Engineer: What surface of the target, a HigA family addiction module antidote protein, does this antibody Fv cover?

The target sequence: MPRTRTHPGEVLREEFMKPLNLSANALALALRVPATRIGDIIRTEKPRAVTADTAIRLARYFGTSPEFWLNLQSAYDLSCTLADRGAAIERDVRPRKEVAA

The starting design: VH: DVQLQESGPSLVKPSQTLSLTCSVTGDSKTLVLWSWIRKFPGNRLEYMGYVLSKRINVYNPSLKSRISITRDTSKNQYYLDLNSVTTEDTATYYCANNFQGYWGQGTLVTVSA VL: DIVLTQSPATLSVTPGNSVSLSCRASQSVFNFLHWYQQKSHESPRLLIKYASTLESGIPSRFRGRGRGTRFRLSINSVETEDFGMYFCQQRLGTVLTFGGGTKLEIK

In silico complex, binder last:
């Protein structure tokens, strides 16, 4: 069972760009960003993070809140980090000891 | 142009599920966010949430255990289900689009025994 | 949640005069603040997007300004069709919120 959450680039591609028949180049022009930024965000392999700057541009263009995009990114990052580094972090960091009742 | 129209019951008993339909007509291909908003007696507006074209949704946390917004693309309709209603859910319910530039006419739903 | 406080709650004006309505946010929303009008027995109508951008079809006597936490909607030379409720809405946070409204009524 996969534990990773959906990257905001997949949401952008599948829920916004495809239904609207909107190419990466057309979106990049509308957002006033380089076309490579959009391509890198929506690619399936090693997608690039949506930054606050990009989240604000996407929100303004599509009518979402900026936090919609940033929350997706945060959930993705957490899920990936837990999968890749969770066991190592558990070994490295002990919980602060609770006071016994 | 795009037109939105709410339909459903005007009276619902407490503890039941309120179910409404929004029918969308006209050129709606630029609409991605399918929203529900309600207006209480006393003129307070509450944004209830939205659904995207599939299973991604955003709900007001005050409602998230009770609310479901779903969509049927083939019928050009989307739906509100609000579970376990009380008299405090009496309101006029509106469907609206991405930027809430298009709104339905609204439907008053009264929750009363 | 981001709380929007509108003032005054009611504003009485004679047609032809100008008015200004206030909306204050509990934290900065930058320019992610929108204004709606709702007349009796009608659906809300979007007037202004992003603090100051007039929606298509809205008369130029409406003007929005502000950024951050303090916003105003101005109506120059109020017409009889302008009476009704006015709401601000923030769209910065995931939880979208409205202000409590200002009722604009004939003096």
């Amino acid at each position: 069972m996969p534990r990773t959450r959906t990257h905001p680039g997949e949401v952008l591609r599948e829920e916004f760009m495809k239904p609207l028949n909107l190419s990466a180049n057309a979106l990049a022009l509308a957002l006033r960003v380089p076309a490579t930024r959009i391509g890198d965000i929506i690619r399936t392999e090693k997608p690039r993070a949506v930054t606050a700057d990009t989240a604000i541009r996407l929100a303004r263009y599509f009518g979402t809140s900026p936090e919609f995009w940033l929350n997706l990114q945060s959930a993705y990052d957490l899920s990936c980090t837990l999968a890749d580094r969770g066991a190592a972090i558990e070994r490295d960091v002990r919980p602060r000891k609770e006071v016994a009742a | 142009d795009v037109q939105l129209q709410e339909s459903g019951p005007s009276l619902v008993k407490p503890s039941q599920t309120l179910s409404l339909t929004c029918s969308v007509t006209g050129d709606s291909k630029t609409l991605v966010l399918w929203s529900w908003i309600r207006k209480f007696p006393g003129n307070r507006l509450e944004y209830m949430g939205y659904v995207l074209s599939k299973r991604i949704n955003v709900y007001n946390p005050s409602l998230k255990s009770r609310i479901s917004i779903t969509r049927d693309t083939s019928k050009n309709q989307y739906y509100l289900d609000l579970n376990s209603v009380t008299t405090e859910d009496t309101a006029t319910y509106y469907c609206a689009n991405n930027f809430q530039g298009y709104w339905g006419q609204g439907t008053l739903v009264t929750v009363s025994a | 949640d981001i709380v929007l406080t509108q003032s005054p709650a009611t504003l009485s004006v004679t047609p032809g005069n100008s008015v200004s309505l206030s909306c204050r946010a509990s934290q900065s929303v930058f320019n992610f603040l929108h204004w709606y009008q709702q007349k009796s027995h009608e659906s809300p109508r979007l007037l202004i997007k992003y603090a100051s951008t007039l929606e298509s079809g809205i008369p130029s006597r409406f003007r929005g300004r502000g950024r951050g936490t303090r916003f105003r909607l101005s109506i120059n030379s109020v017409e009889t069709e302008d009476f009704g409720m006015y709401f601000c809405q923030q769209r910065l946070g995931t939880v979208l919120t409205f202000g409590g409204g200002t009722k604009l009524e004939i003096k």

Analyst: A largely helical patch. The heavy chain covers target V11, E15, F16, L20, F68 and the G63–T64 loop, while the light chain meets I56, R60, G63, P66, E67 and N71. Numbering runs sequentially along each chain. All structures and binding outcomes here are computed, not measured.

Engineer: How does heavy-chain L33V/V58L with light-chain L92E fare?

Analyst: It ranks far worse than the start. The original side chains rest against target T64, F68 and P66, respectively. The mutant cannot be placed reliably, so the cause is unclear.

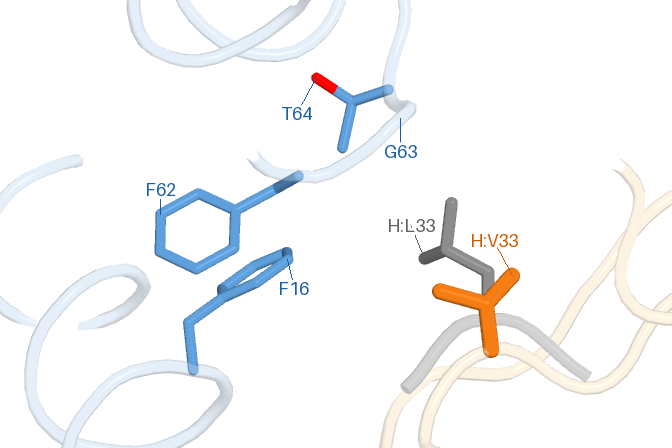
Heavy-chain L33V overlaid on the earlier pose near target F16 and T64, with the old side chain gray, the new orange and target residues blue. Throughout, dashed lines are the polar contacts of just the one model drawn; the description keeps to bonds found in a majority of the models.

Engineer: And heavy-chain L33R/L52S/S53I with light-chain G93M?

Analyst: The ranking is about level, in a different pose. Heavy-chain R33 forms a salt bridge with target E15, but S52 loses leucine's F16 contact, and I53 trades an E15 hydrogen bond for contact with F68. The start remains the current lead.

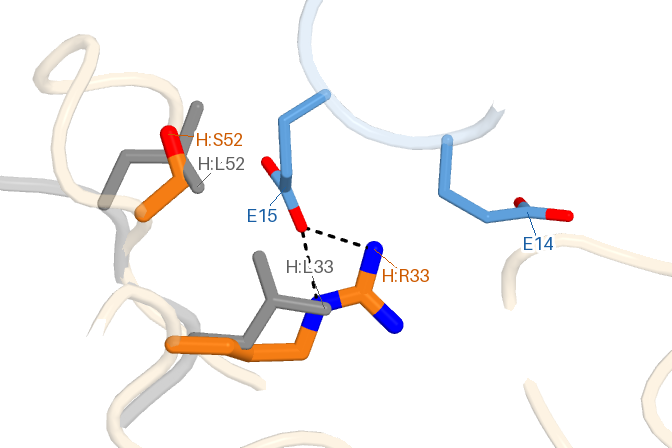
Heavy-chain L33R/L52S near target E14 and E15, with the old binder overlaid on the new pose.

Engineer: What about heavy-chain F99Q alone?

Analyst: It ranks about the same and is not kept. Glutamine still meets target G63, adding contact with F62 and a hydrogen bond to the Y61 backbone. The aromatic ring seems dispensable.

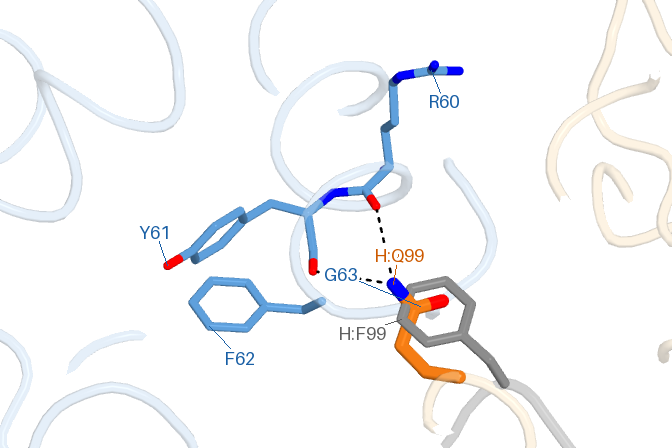
Heavy-chain F99Q beside target Y61, F62 and G63.

Engineer: Heavy-chain L33H/I56F with light-chain L92R?

Analyst: That ranks far worse, with no dependable pose. It replaces aliphatic side chains at target T64, the V11/E15/F68 cluster and P66. Bulk or polarity may fit poorly there.

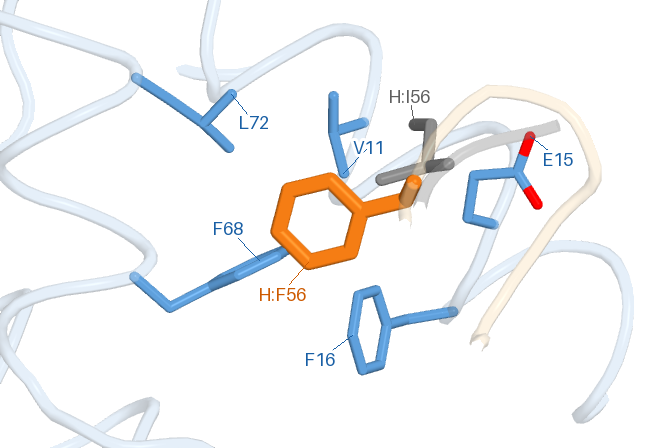
Heavy-chain I56F overlaid on the earlier pose near target V11, E15 and F68.

Engineer: Heavy-chain L33S with light-chain N31R/R91L/T94L?

Analyst: This mutant ranks worse, and its placement is uncertain. In the current lead, light-chain R91 hydrogen-bonds to the target G63 backbone and T94 to N71, which leucine side chains cannot do. Light-chain R31 might also repel target R60.

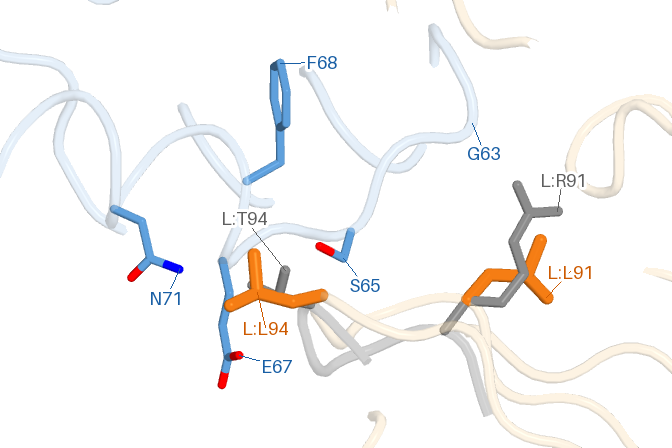
Light-chain R91L/T94L overlaid on the earlier pose near target G63, E67 and N71.

Engineer: What does light-chain F32W do?

Analyst: It ranks better and becomes the current lead. Phenylalanine touches target I56 and P66, whereas tryptophan spans A59, R60 and P66. The broader ring probably covers this patch more fully, outweighing the lost bond between light-chain T94 and target N71.

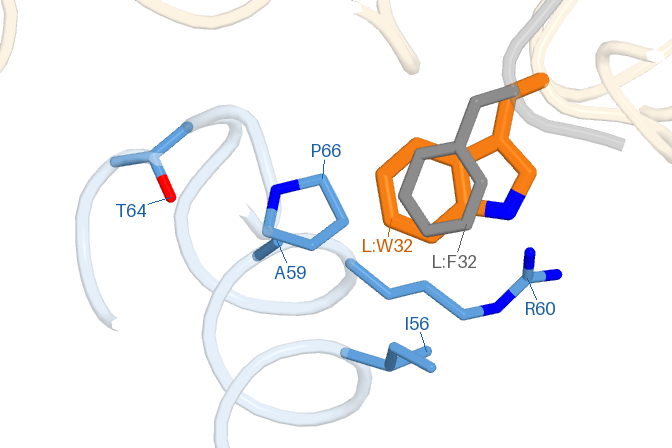
Light-chain F32W among target I56, A59, R60 and P66.

Engineer: Now heavy-chain V32I/S53D/I56P with light-chain R91T?

Analyst: No real change in rank, so the current lead stands. Heavy-chain I32 keeps valine's contacts with target F16 and L20. Target E15 gains hydrogen bonds from the binder backbone, but loses its contact with heavy-chain position 56 and faces a like charge in D53. Light-chain T91 gives up the bond to target G63. These effects may cancel.

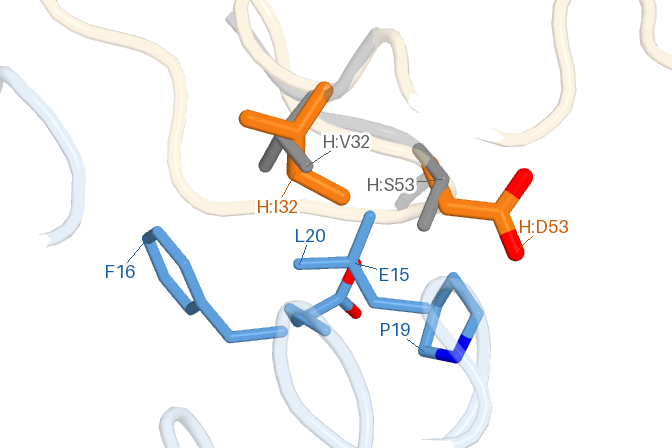
Heavy-chain V32I/S53D near target E15, F16 and L20.

Engineer: Heavy-chain F99Q with light-chain N31D/R91S?

Analyst: Together they rank better and are carried forward. Light-chain position 31 goes from grazing target R60 to forming a salt bridge with it, and W32 adds contact with target I56. Light-chain S91 drops the bond to target G63, which heavy-chain Q99 only brushes. The charge pair is a plausible cause, though it is not isolated.

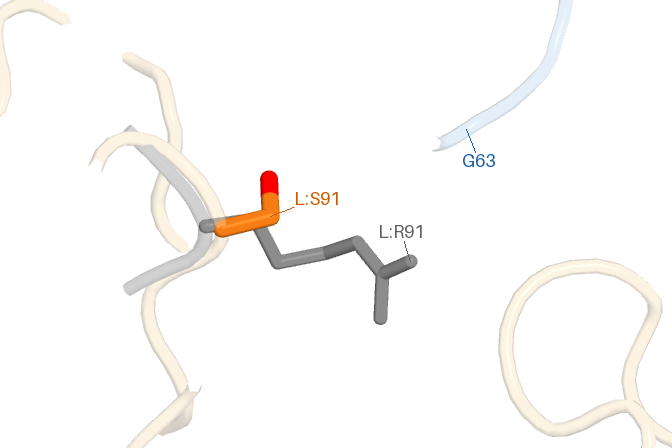
Light-chain R91S beside target G63.

Engineer: Heavy-chain Y50E/Q99T with light-chain T94Y?

Analyst: Worse than the current lead. Light-chain Y94 lies against target E67, F68 and N71 but loses threonine's side-chain bond to E67. Heavy-chain E50 gives up faint contacts with target T64 and F68, while T99 sits against G63. The added contact evidently does not compensate.

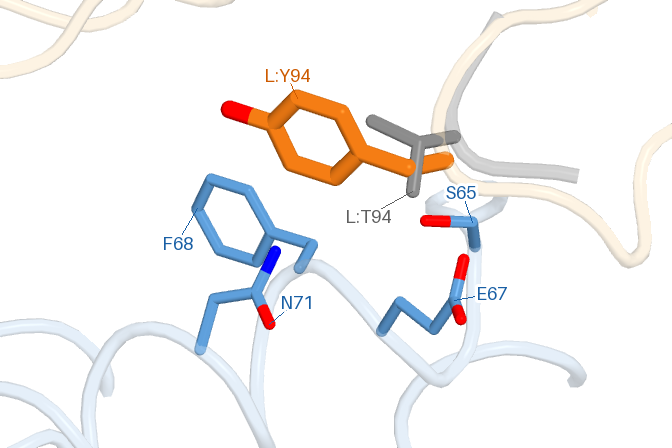
Light-chain T94Y near target E67, F68 and N71.

Engineer: Heavy-chain L33Y/L52K with light-chain W32E/G93L?

Analyst: It ranks far worse and finds no trustworthy pose. Both heavy-chain leucines lie against target F16 in the current lead, and light-chain W32 covers I56, A59, R60 and P66. Putting charges on these largely nonpolar contacts is a likely cost.

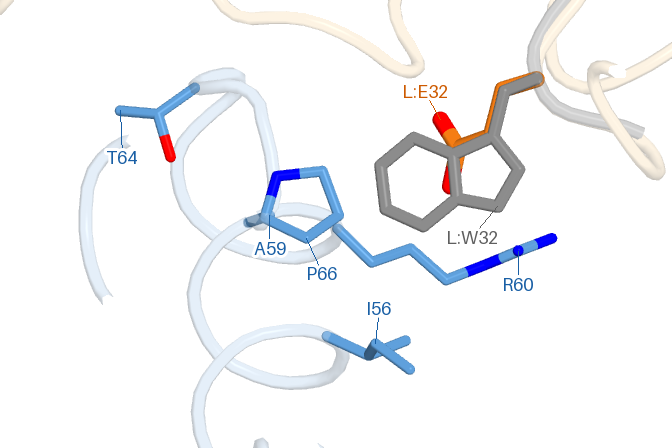
Light-chain W32E overlaid on the earlier pose near target A59, R60 and P66.

Engineer: Heavy-chain T30G/V32F with light-chain G93L/T94E?

Analyst: This one ranks better and takes over as the current lead. Heavy-chain F32 reaches target E15 as well as F16 and L20, and K29 now meets L20, which position 30 still just skims. Light-chain L93 rests against target E67, and E94 hydrogen-bonds to N71. Fuller coverage may outweigh the lost bond from heavy-chain S53 to target E15, but no single mutation can be credited.

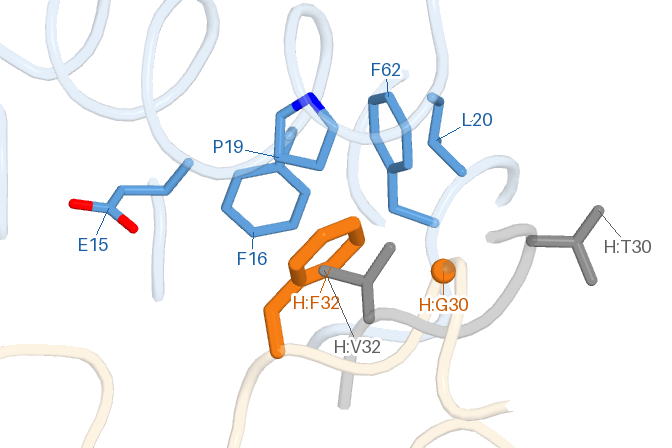
Heavy-chain T30G/V32F near target E15, F16 and L20.

Engineer: Heavy-chain Y50H/R55E with light-chain L93D?

Analyst: The mutant ranks worse. Light-chain D93 puts a negative charge beside target E67, and heavy-chain H50 loses most of tyrosine's contact with target F68. Either could matter. Heavy-chain position 55 swaps a salt bridge with target E10 for one with R3.

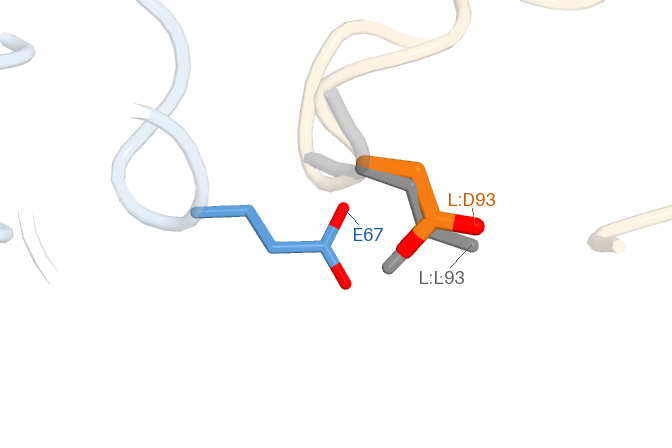
Light-chain L93D beside target E67.

Engineer: Heavy-chain F32L/R55K with light-chain W32T?

Analyst: Far worse than the current lead. Light-chain T32 lets go of target A59, R60 and P66, and heavy-chain K55 loses the bridge to target E10. Heavy-chain L32 still meets target F16 and L20, so I suspect the missing tryptophan most.

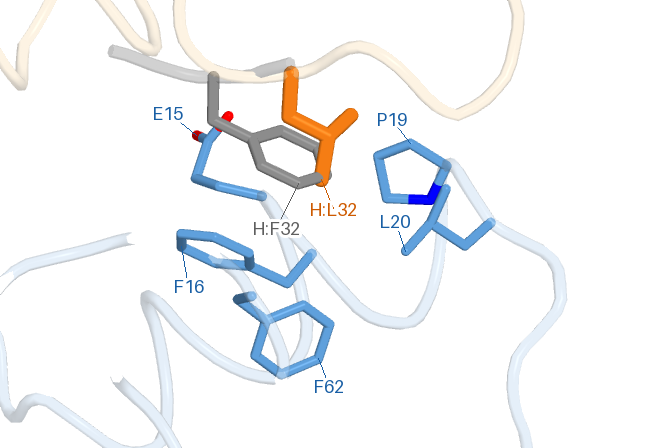
Heavy-chain F32L near target E15, F16 and L20.

Engineer: Heavy-chain S28T?

Analyst: It ranks essentially the same and is left out. Neither side chain makes a lasting contact with the target.

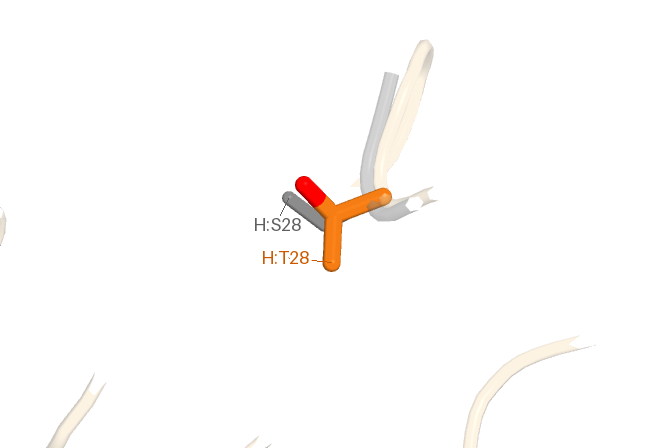
Heavy-chain S28T, with no target residue close enough to draw.

Engineer: Heavy-chain K29R with light-chain L93S/V95P?

Analyst: These rank better, giving a new current lead. Light-chain S93 replaces leucine's contact with a hydrogen bond to target E67, and E94 gains one to S65. A hydroxyl suits a carboxylate, which may help. Light-chain P95 makes no steady contact, though it could stiffen the loop. Heavy-chain R29 has less contact with target L20 than lysine does.

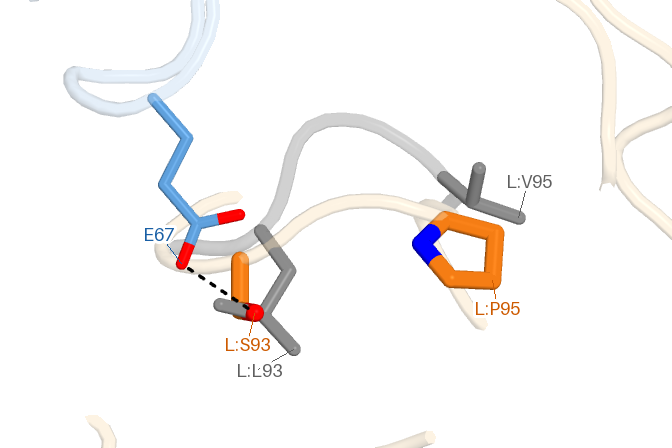
Light-chain L93S/V95P near target E67.

Engineer: And heavy-chain R29E?

Analyst: It ranks worse. Both residues merely graze target L20, so direct contacts explain little. Heavy-chain S53 loses contact with target E15, and the charge reversal may be unfavorable near this acidic part of the target.

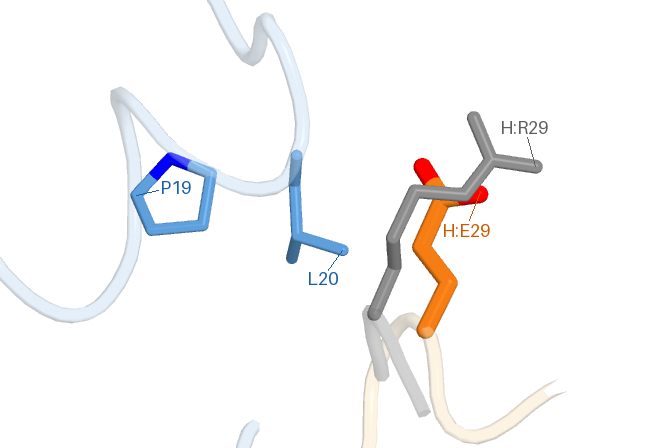
Heavy-chain R29E near target P19 and L20.

Engineer: Heavy-chain F32G with light-chain D31S/S93L?

Analyst: That ranks far worse. Heavy-chain G32 leaves target F16 and L20 without their aromatic partner. Light-chain S31 loses the salt bridge to target R60, and L93 the hydrogen bond to E67. Three interactions go at once, so their shares are unknown.

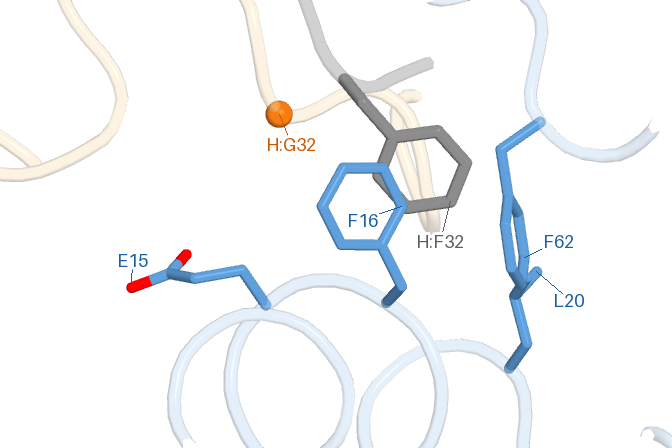
Heavy-chain F32G near target F16 and L20.

Engineer: Which design comes out best overall?

Analyst: The one carrying heavy-chain K29R/T30G/V32F/F99Q and light-chain N31D/F32W/R91S/G93S/T94E/V95P. It ranks far better than the start, with a confidently predicted interface.

Its sequence: VH: DVQLQESGPSLVKPSQTLSLTCSVTGDSRGLFLWSWIRKFPGNRLEYMGYVLSKRINVYNPSLKSRISITRDTSKNQYYLDLNSVTTEDTATYYCANNQQGYWGQGTLVTVSA VL: DIVLTQSPATLSVTPGNSVSLSCRASQSVFDWLHWYQQKSHESPRLLIKYASTLESGIPSRFRGRGRGTRFRLSINSVETEDFGMYFCQQSLSEPLTFGGGTKLEIK

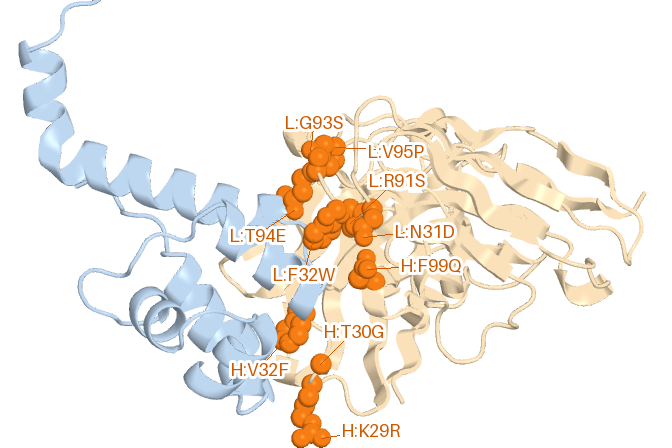
The final complex, target pale blue and binder pale orange, with side chains that differ from the start as orange spheres.

Engineer: So what does this target want from a binder?

Analyst: The predictions favor nonpolar cover with matched polar partners at its edges. On the light chain, that means tryptophan at 32 over target A59, R60 and P66, the clearest single gain. Light-chain D31 and Y50 also meet target R60, while S93 and E94 hydrogen-bond to target E67 and S65.

On the heavy chain, they favor a hydrophobic residue at 32, phenylalanine in the best design, against target F16 and L20. Heavy-chain L33, Y50, L52 and I56 cover target T64, F68, F16 and V11, and position 99 tolerates glutamine beside target G63.

Avoid glutamate at heavy-chain 29. Judging only from combined mutations, also avoid shrinking or charging light-chain W32, stripping the side chain from heavy-chain 32, placing an acid at light-chain 93, and replacing several of the central aliphatic residues at once.